# Side-chain recognition between a nanobody and a MafI family immunity protein

The target is a bacterial MafI family immunity protein.

Target sequence: MFKFIRRLFYYVQADKNLKEATALVAESLIQAGYPERVQDVYDNIEHNESGLALENLCENLYDFSCPVPQKAYDLLERSGLAMDVDKDYWERLKPLIVK

Starting nanobody, numbered sequentially along its chain: QVQLQESGGGLVQPGGSLRLSCAASGSTSGIKLMGWYRQPPGKQREWVATILRNYVPFYADSVKGRFAISRDNAKNTVYLQMNDLKPEDTAVYYCNALVGSRESWGQGTQVTVSS

A model of the two together, with the target as the first chain:
């Protein structure tokens, strides 16, 4: 009973964390010339593909060498753990973390 | 193909306000995001603001709290409300729209903030 309610809250929190992380890195993606990748995150969440949204966001940040604020990294980690995404997606961003 | 037409530029005193508009025409059903860039005199074009199809806005640090981007999806129009204008806001302002994977750009509208 409480496990079902906690799981539902966990998924809602994961989407919120992913949206917040995206907002923190959006300027970097737009400045790098990839504003569509910001739109893609929100589109994927809207279509219940939040795991894919996280994976694609991390891949884009890595491939484009975008600076990642520490807070954004922490939110990506929390969201990825909540959705059971492979940790390599966000952990490979560690060298891109900026203070 | 999408055509963008900016309007609302002009000469304004510091501390003043202007509202820019950009209307899209043509094959507008595929427009994803819209935004504003600016090119100050003698400088490179720089990003100002972007608004997603679902109305989520993003701003460059230099304009946060002073500028507000909005859009009317029914009219395929994006707006930029510019408040508390400063001489450093002087630039040609360009509207852009992402349609599929391609960007479309307007011709630009001049904003001059005279000190």
């Amino acid at each position: 009973m409480f496990k079902f309610i906690r799981r539902l809250f966990y998924y809602v929190q994961a989407d919120k964390n992913l949206k917040e992380a995206t907002a923190l890195v959006a300027e970097s993606l737009i400045q790098a010339g990839y504003p569509e990748r910001v739109q893609d995150v929100y589109d994927n969440i809207e279509h219940n593909e939040s795991g894919l949204a996280l994976e694609n966001l991390c891949e884009n940040l890595y491939d484009f060498s975008c600076p990642v604020p520490q807070k954004a990294y922490d939110l990506l980690e929390r969201s990825g753990l909540a959705m059971d995404v492979d940790k390599d997606y966000w952990e490979r961003l560690k060298p891109l973390i900026v203070k | 193909q999408v055509q963008l037409q900016e309007s609302g530029g002009g000469l304004v005193q510091p501390g003043g306000s202007l509202r820019l508009s950009c209307a899209a025409s043509g094959s507008t059903s595929g427009i994803k995001l819209m935004g504003w860039y600016r090119q100050p005199p003698g400088k490179q074009r720089e990003w100002v603001a972007t608004i997603l199809r679902n109305y989520v806005p993003f701003y460059a640090d230099s304009v946060k709290g002073r500028f507000a981007i909005s859009r009317d999806n029914a009219k395929n129009t994006v707006y930029l409300q510019m408040n508390d204008l400063k001489p450093e806001d002087t630039a040609v302002y360009y509207c852009n729209a992402l349609v599929g994977s391609r960007e479309s750009w307007g011709q630009g509208t001049q904003v001059t903030v005279s000190s």

All structures and effects described here are computed, and none rests on a binding measurement.

## Leucine 33 to phenylalanine

The first mutant changes the nanobody's leucine 33, a CDR1 residue resting on the target's Pro35, to phenylalanine. The edit is predicted to weaken binding greatly, and no reliable complex emerges. A rigid aromatic ring may be too bulky beside the proline.

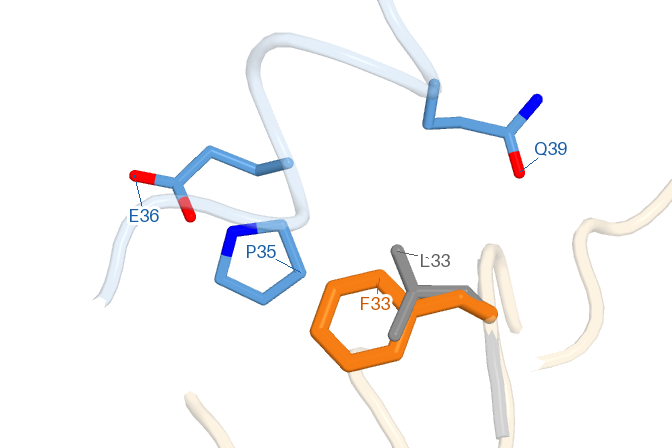
Leucine 33 to phenylalanine near the target's Pro35, Glu36 and Gln39, with the old side chain gray, the new one orange and target residues blue. In every panel, a dashed line is a polar contact in that particular model; the discussion ignores those that don't recur across predictions.

## Phenylalanine 58 to isoleucine

Phenylalanine 58, in CDR2, covers a nonpolar patch formed by the target's Ala23, Ala26, Ile30 and Val38. Changing it to isoleucine is predicted to weaken binding and leaves the docking uncertain. Isoleucine is also hydrophobic, but probably cannot span the patch as a flat ring does.

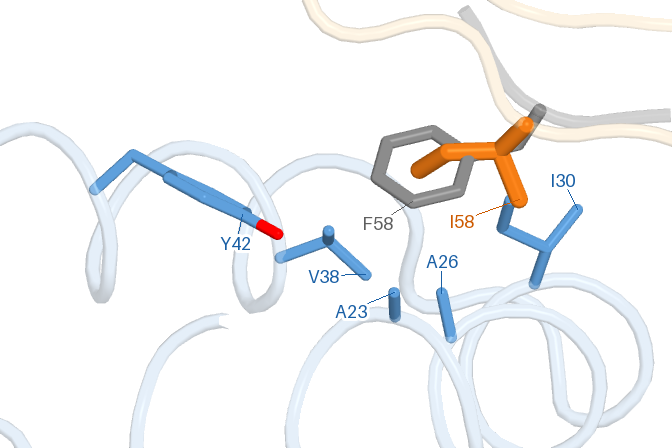
Phenylalanine 58 to isoleucine near the target's Ala23, Ala26, Ile30 and Val38.

## Arginine 102 to threonine

Arginine 102, in CDR3, has no steady contact with the target. Its change to threonine leaves predicted binding about the same. Threonine finds no lasting partner either, so the charge here seems dispensable. The starting design remains the running best.

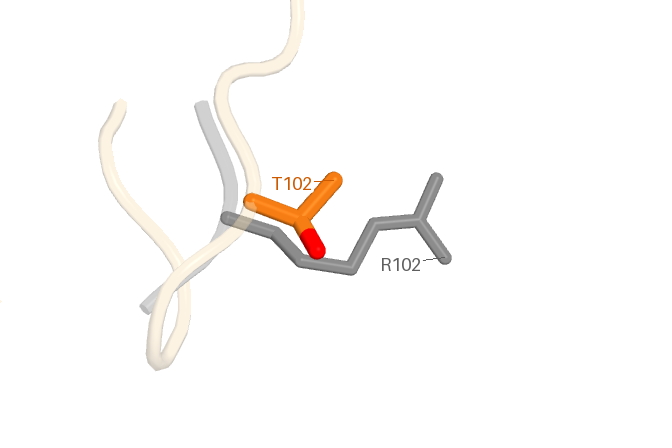
Arginine 102 to threonine, with no target residue close enough to draw.

## Leucine 33 to tyrosine, leucine 52 to valine, leucine 98 to isoleucine

These leucines lie against the target: Leu33 on Pro35, Leu52 of CDR2 on Val38, Gln39 and Tyr42, and Leu98 of CDR3 on Glu36. The mutant is predicted to weaken binding sharply and has no dependable placement. Tyrosine may crowd position 33, as phenylalanine seemed to, while valine shortens the reach of position 52, but the effects cannot be separated.

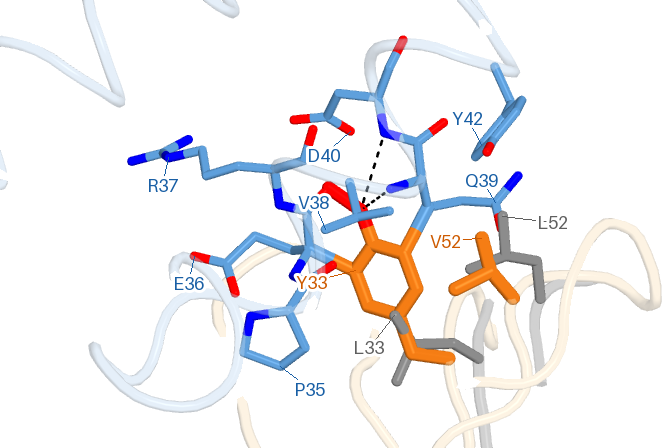
Leucine 33 to tyrosine and leucine 52 to valine near the target's Pro35, Val38, Gln39 and Tyr42.

## Phenylalanine 58 to histidine

Histidine replaces the Phe58 ring on the target's alanines, Ile30 and Val38. A large loss of binding is predicted, with no convincing complex. Histidine is aromatic but smaller and polar, and this patch probably offers its nitrogens no hydrogen bonds in exchange for lost water.

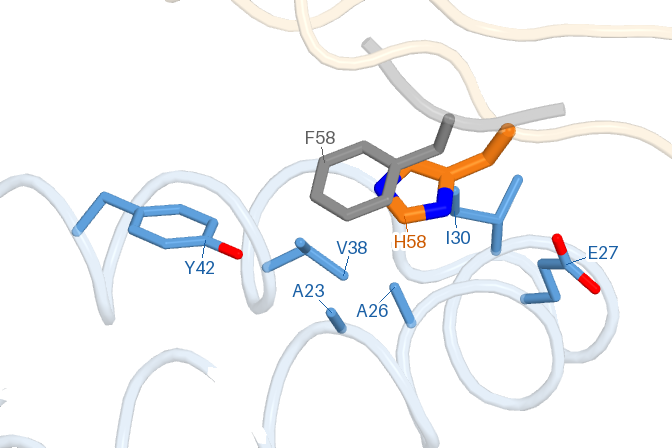
Phenylalanine 58 to histidine near the target's Ala26, Ile30 and Val38.

## Leucine 98 to asparagine

This edit changes leucine 98, which leans on the target's Glu36, to asparagine. Predicted binding is essentially unchanged. Asn98 only grazes the target's Pro35, and the nanobody's framework Trp47 loses contact with the target's Gln31. Leucine against a charged residue apparently contributes little. The edit is not kept.

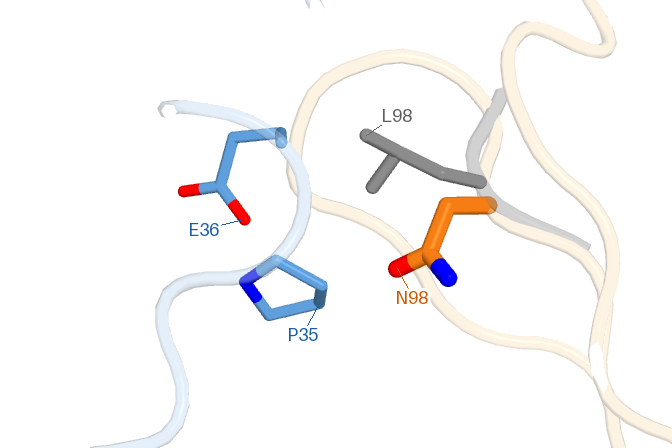
Leucine 98 to asparagine near the target's Pro35 and Glu36.

## Glycine 30 to arginine, valine 56 to isoleucine, phenylalanine 58 to tyrosine

The nanobody's Gly30, in CDR1, makes no steady contact, its Val56, in CDR2, meets the target's Tyr42, and Phe58 covers the nonpolar patch. Together the edits are predicted to weaken binding severely, leaving the docking unresolved. Burying tyrosine's hydroxyl could be costly, although either companion edit may contribute.

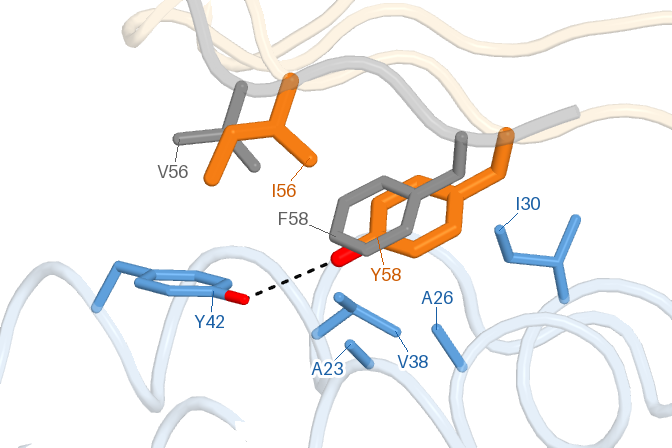
Phenylalanine 58 to tyrosine and valine 56 to isoleucine near the target's Ile30, Val38 and Tyr42.

## Lysine 32 to asparagine, arginine 53 to proline, leucine 98 to valine

Lys32, in CDR1, brushes the target's Gln39 and Asp40, and Leu98 meets its Glu36. Arg53, in CDR2, forms a backbone hydrogen bond to the target's Gln39 and a salt bridge with its Asp43. The mutant is predicted to weaken binding greatly, and no trustworthy complex forms. Proline lacks both charge and a backbone NH, making it a plausible but unproven cause.

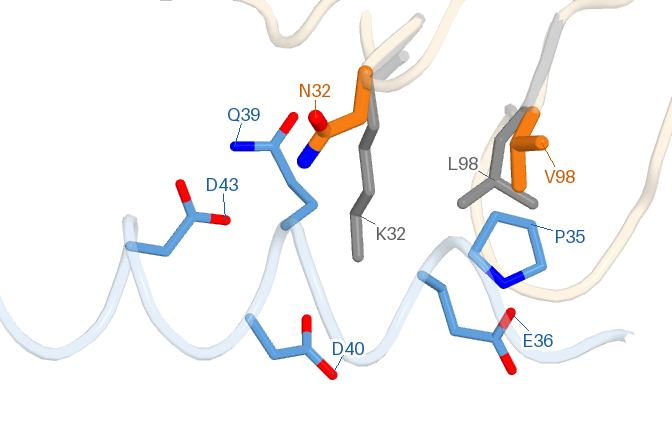
Lysine 32 to asparagine and leucine 98 to valine, overlaid on the earlier design's pose near the target's Glu36, Gln39 and Asp40.

## Leucine 33 to tyrosine, threonine 50 to arginine, arginine 53 to serine

Leu33 sits on the target's Pro35, Thr50 of CDR2 skims its Ile30, and Arg53 engages its Gln39 and Asp43. Predicted binding falls steeply, with no reliable docking. A ring at position 33 is again suspect, as is a long charged side chain at position 50 beside a hydrophobic surface. The serine cannot be judged separately.

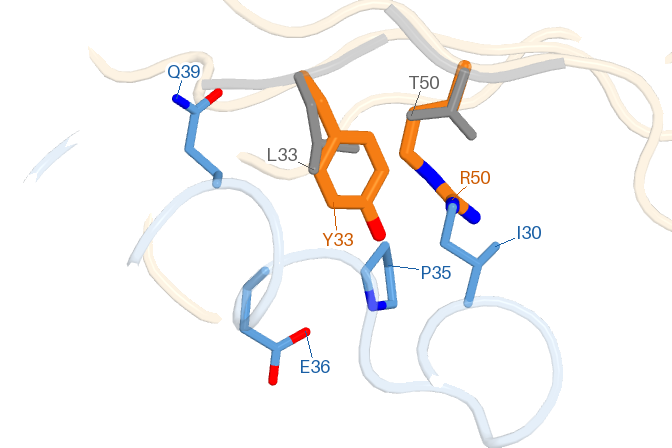
Leucine 33 to tyrosine and threonine 50 to arginine, overlaid on the earlier design's pose near the target's Ile30 and Pro35.

## Asparagine 54 to lysine

Asparagine 54, in CDR2, makes only glancing contact with the target's Gln39 and Tyr42. Changing it to lysine is predicted to weaken binding markedly, and the placement becomes uncertain. Despite the target's nearby acidic residues, a charge may be poorly accommodated here, though the contacts do not establish why.

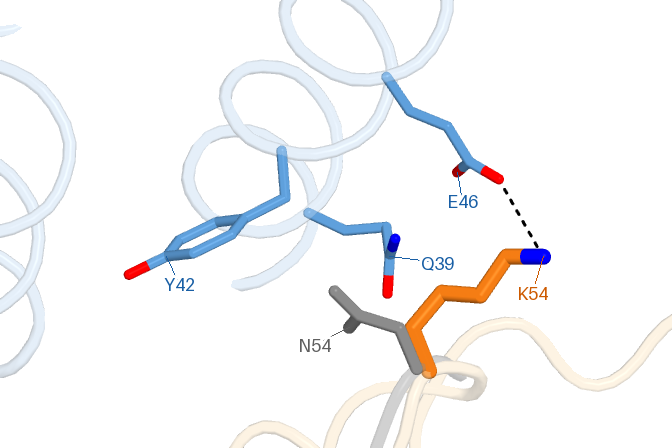
Asparagine 54 to lysine near the target's Gln39, Tyr42 and Glu46.

## Lysine 32 to phenylalanine, leucine 52 to methionine, glutamate 103 to threonine

Lys32 lightly touches the target's Gln39 and Asp40, Leu52 lies on its Val38, Gln39 and Tyr42, and Glu103 of CDR3 grazes its Pro35. The combination is predicted to weaken binding greatly and yields no credible complex. Losing a positive charge beside an acidic surface, or leucine's branched shape, might be responsible.

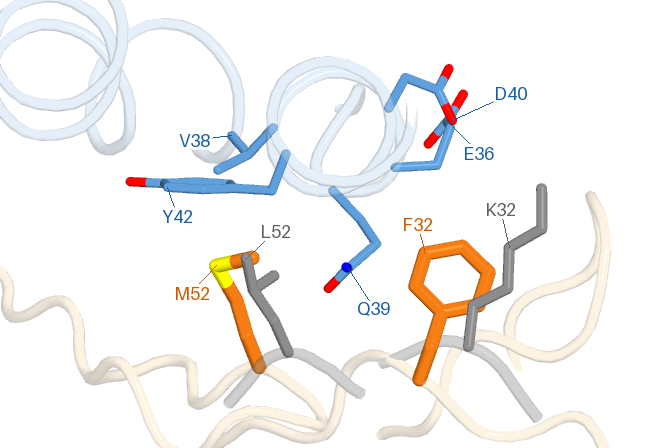
Leucine 52 to methionine and lysine 32 to phenylalanine near the target's Val38, Gln39, Asp40 and Tyr42.

## Asparagine 54 to methionine

Methionine replaces Asn54 and its light contact with the target's Gln39 and Tyr42. The edit is predicted to strengthen binding, and this mutant becomes the running best. Met54 packs against the target's Gln39, Tyr42 and Asp43, while the nanobody's Arg53 gains a salt bridge to the target's Glu46. Methionine probably supplies the reach that asparagine lacks without the charge that lysine brings.

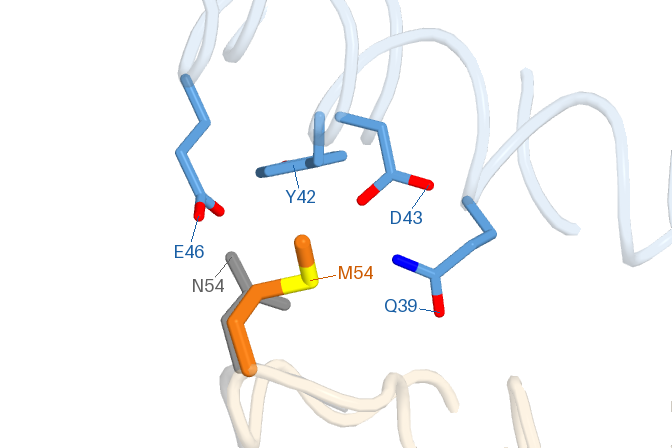
Asparagine 54 to methionine near the target's Gln39, Tyr42, Asp43 and Glu46.

## Leucine 33 to methionine, leucine 52 to tryptophan, leucine 98 to asparagine

In the running best, Leu33 contacts the target's Pro35, Leu52 its Gln39 and Tyr42, and Leu98 its Glu36. These edits are predicted to weaken binding sharply, with no dependable complex. Asn98 was tolerated alone, so suspicion falls on the other two, particularly the bulky tryptophan.

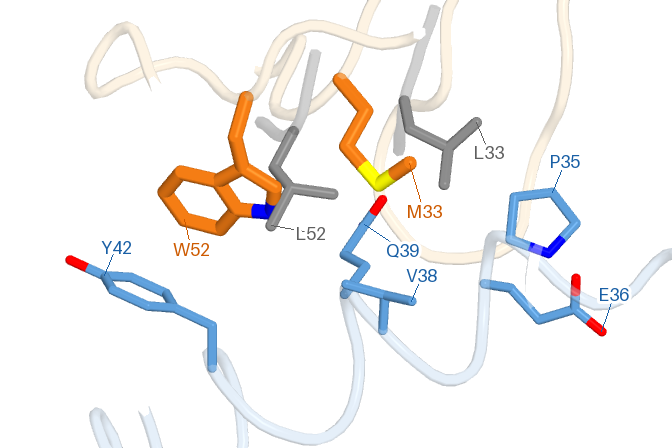
Leucine 52 to tryptophan and leucine 33 to methionine near the target's Pro35, Gln39 and Tyr42.

## Glycine 30 to serine, methionine 34 to threonine, methionine 54 to asparagine

The CDR1 residues Gly30 and Met34 have no steady target contacts, whereas Met54 lies against the target's Gln39, Tyr42 and Asp43. The mutant is predicted to weaken binding. Ser30 and Thr34 gain no contacts, Asn54 merely brushes the target's Tyr42, and the bridge from Arg53 to the target's Glu46 disappears. Undoing the methionine's packing is the likeliest explanation.

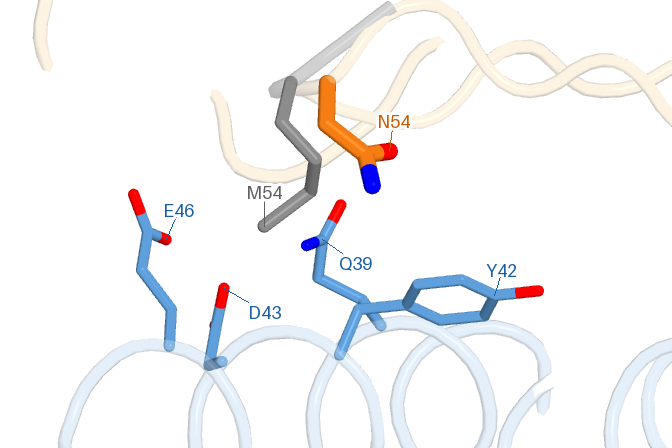
Methionine 54 to asparagine near the target's Gln39, Tyr42, Asp43 and Glu46.

## Methionine 54 to asparagine, phenylalanine 58 to tyrosine, leucine 98 to asparagine

Met54 contacts the target's Gln39, Tyr42 and Asp43, Phe58 now covers its Ala23, Ala26, Val38 and Tyr42, and Leu98 meets its Glu36. A large drop in binding is predicted, without a reliable placement. Only Tyr58 distinguishes this sequence from the tolerated Asn98 single mutant, which suggests that the nonpolar patch cannot accommodate the hydroxyl.

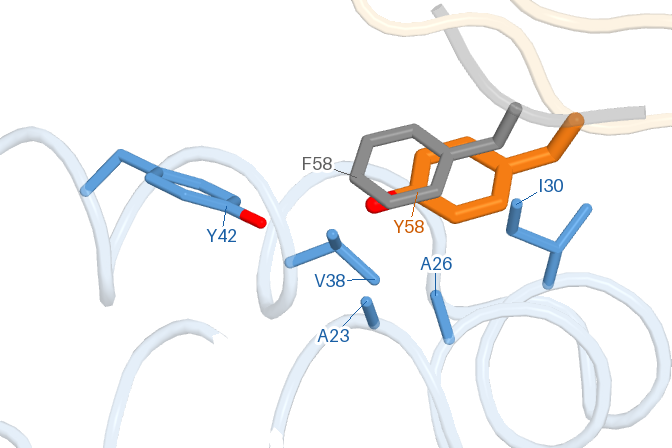
Phenylalanine 58 to tyrosine near the target's Ala23, Ala26, Val38 and Tyr42.

## Glycine 30 to leucine, arginine 53 to serine, leucine 98 to asparagine

Gly30 has no steady partner, and Leu98 rests on the target's Glu36. Arg53 bonds through its backbone to the target's Gln39 and bridges to its Asp43 and Glu46. The mutant is predicted to strengthen binding greatly and becomes the running best, retaining Met54.

Ser53 keeps the backbone bond and adds another hydrogen bond to the target's Gln39. The nanobody's Lys32 takes over the salt bridge to Asp43, and its Leu33 extends onto the target's Glu36 and Gln39. Leu30 makes no steady contact, and Asn98 only skims the target's Pro35 and Glu36. A smaller residue 53 may let CDR1 settle closer, or Leu30 may shape that loop, but no edit can be credited alone.

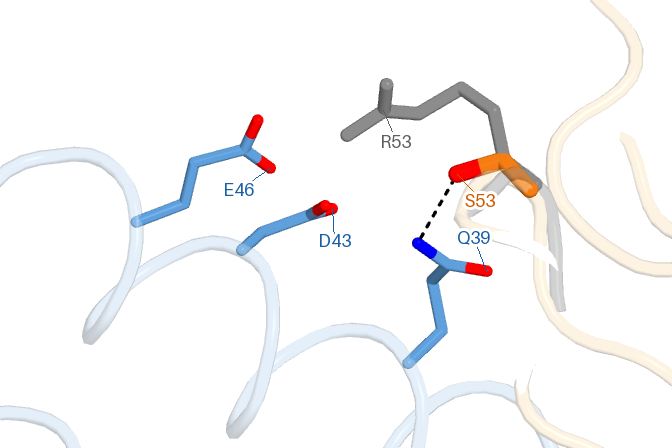
Arginine 53 to serine near the target's Gln39, Asp43 and Glu46.

## Phenylalanine 58 to alanine

Alanine replaces the Phe58 ring that lies across the target's Ala23, Ala26, Val38 and Tyr42. The edit is predicted to weaken binding severely, and no convincing complex remains. A methyl group presumably leaves most of the patch uncovered.

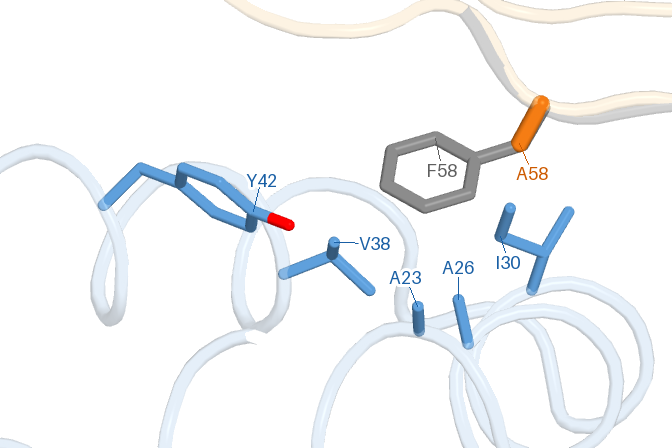
Phenylalanine 58 to alanine, overlaid on the earlier design's pose near the target's Ala23, Ala26, Val38 and Tyr42.

## What the target wants from a binder

The best design carries glycine 30 to leucine, arginine 53 to serine, asparagine 54 to methionine and leucine 98 to asparagine. It is predicted to bind far more strongly than the starting nanobody, with moderate confidence in the modelled interface.

Final sequence: QVQLQESGGGLVQPGGSLRLSCAASGSTSLIKLMGWYRQPPGKQREWVATILSMYVPFYADSVKGRFAISRDNAKNTVYLQMNDLKPEDTAVYYCNANVGSRESWGQGTQVTVSS

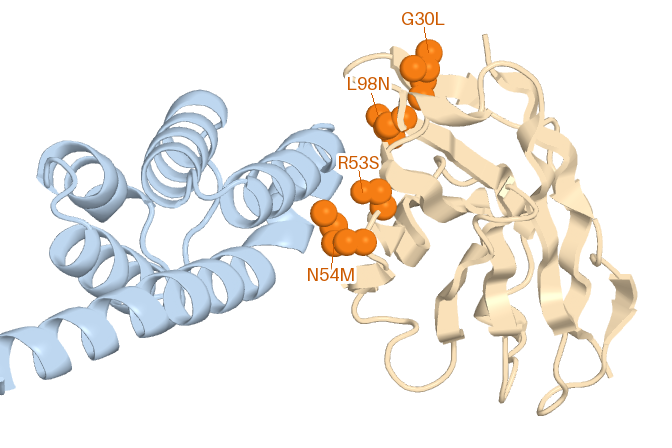
The final complex, with the target pale blue, the nanobody pale orange and side chains that differ from the start as orange spheres.

The predictions favor close nonpolar packing on the target's helices. The nanobody's position 58 needs a flat hydrophobic ring, and phenylalanine outperforms every smaller or more polar replacement tried. Position 54 favors flexible, uncharged methionine beside the target's Gln39 and Tyr42. Leucines at 33 and 52 and valine at 56 complete this surface, although 52 and 56 were changed only in combinations. The nanobody's Trp47, never edited, covers the target's Glu27, Ile30 and Gln31.

For polar contacts, the favored arrangement has Ser53 hydrogen bonding to the target's Gln39 and Lys32 pairing with its Asp43. The nanobody's positions 98 and 102 appear tolerant, and its Asp61 remains an untested like-charge neighbor of the target's Glu27. The predictions argue against aromatic bulk at 33, lysine at 54 and any of the tested departures from phenylalanine at 58.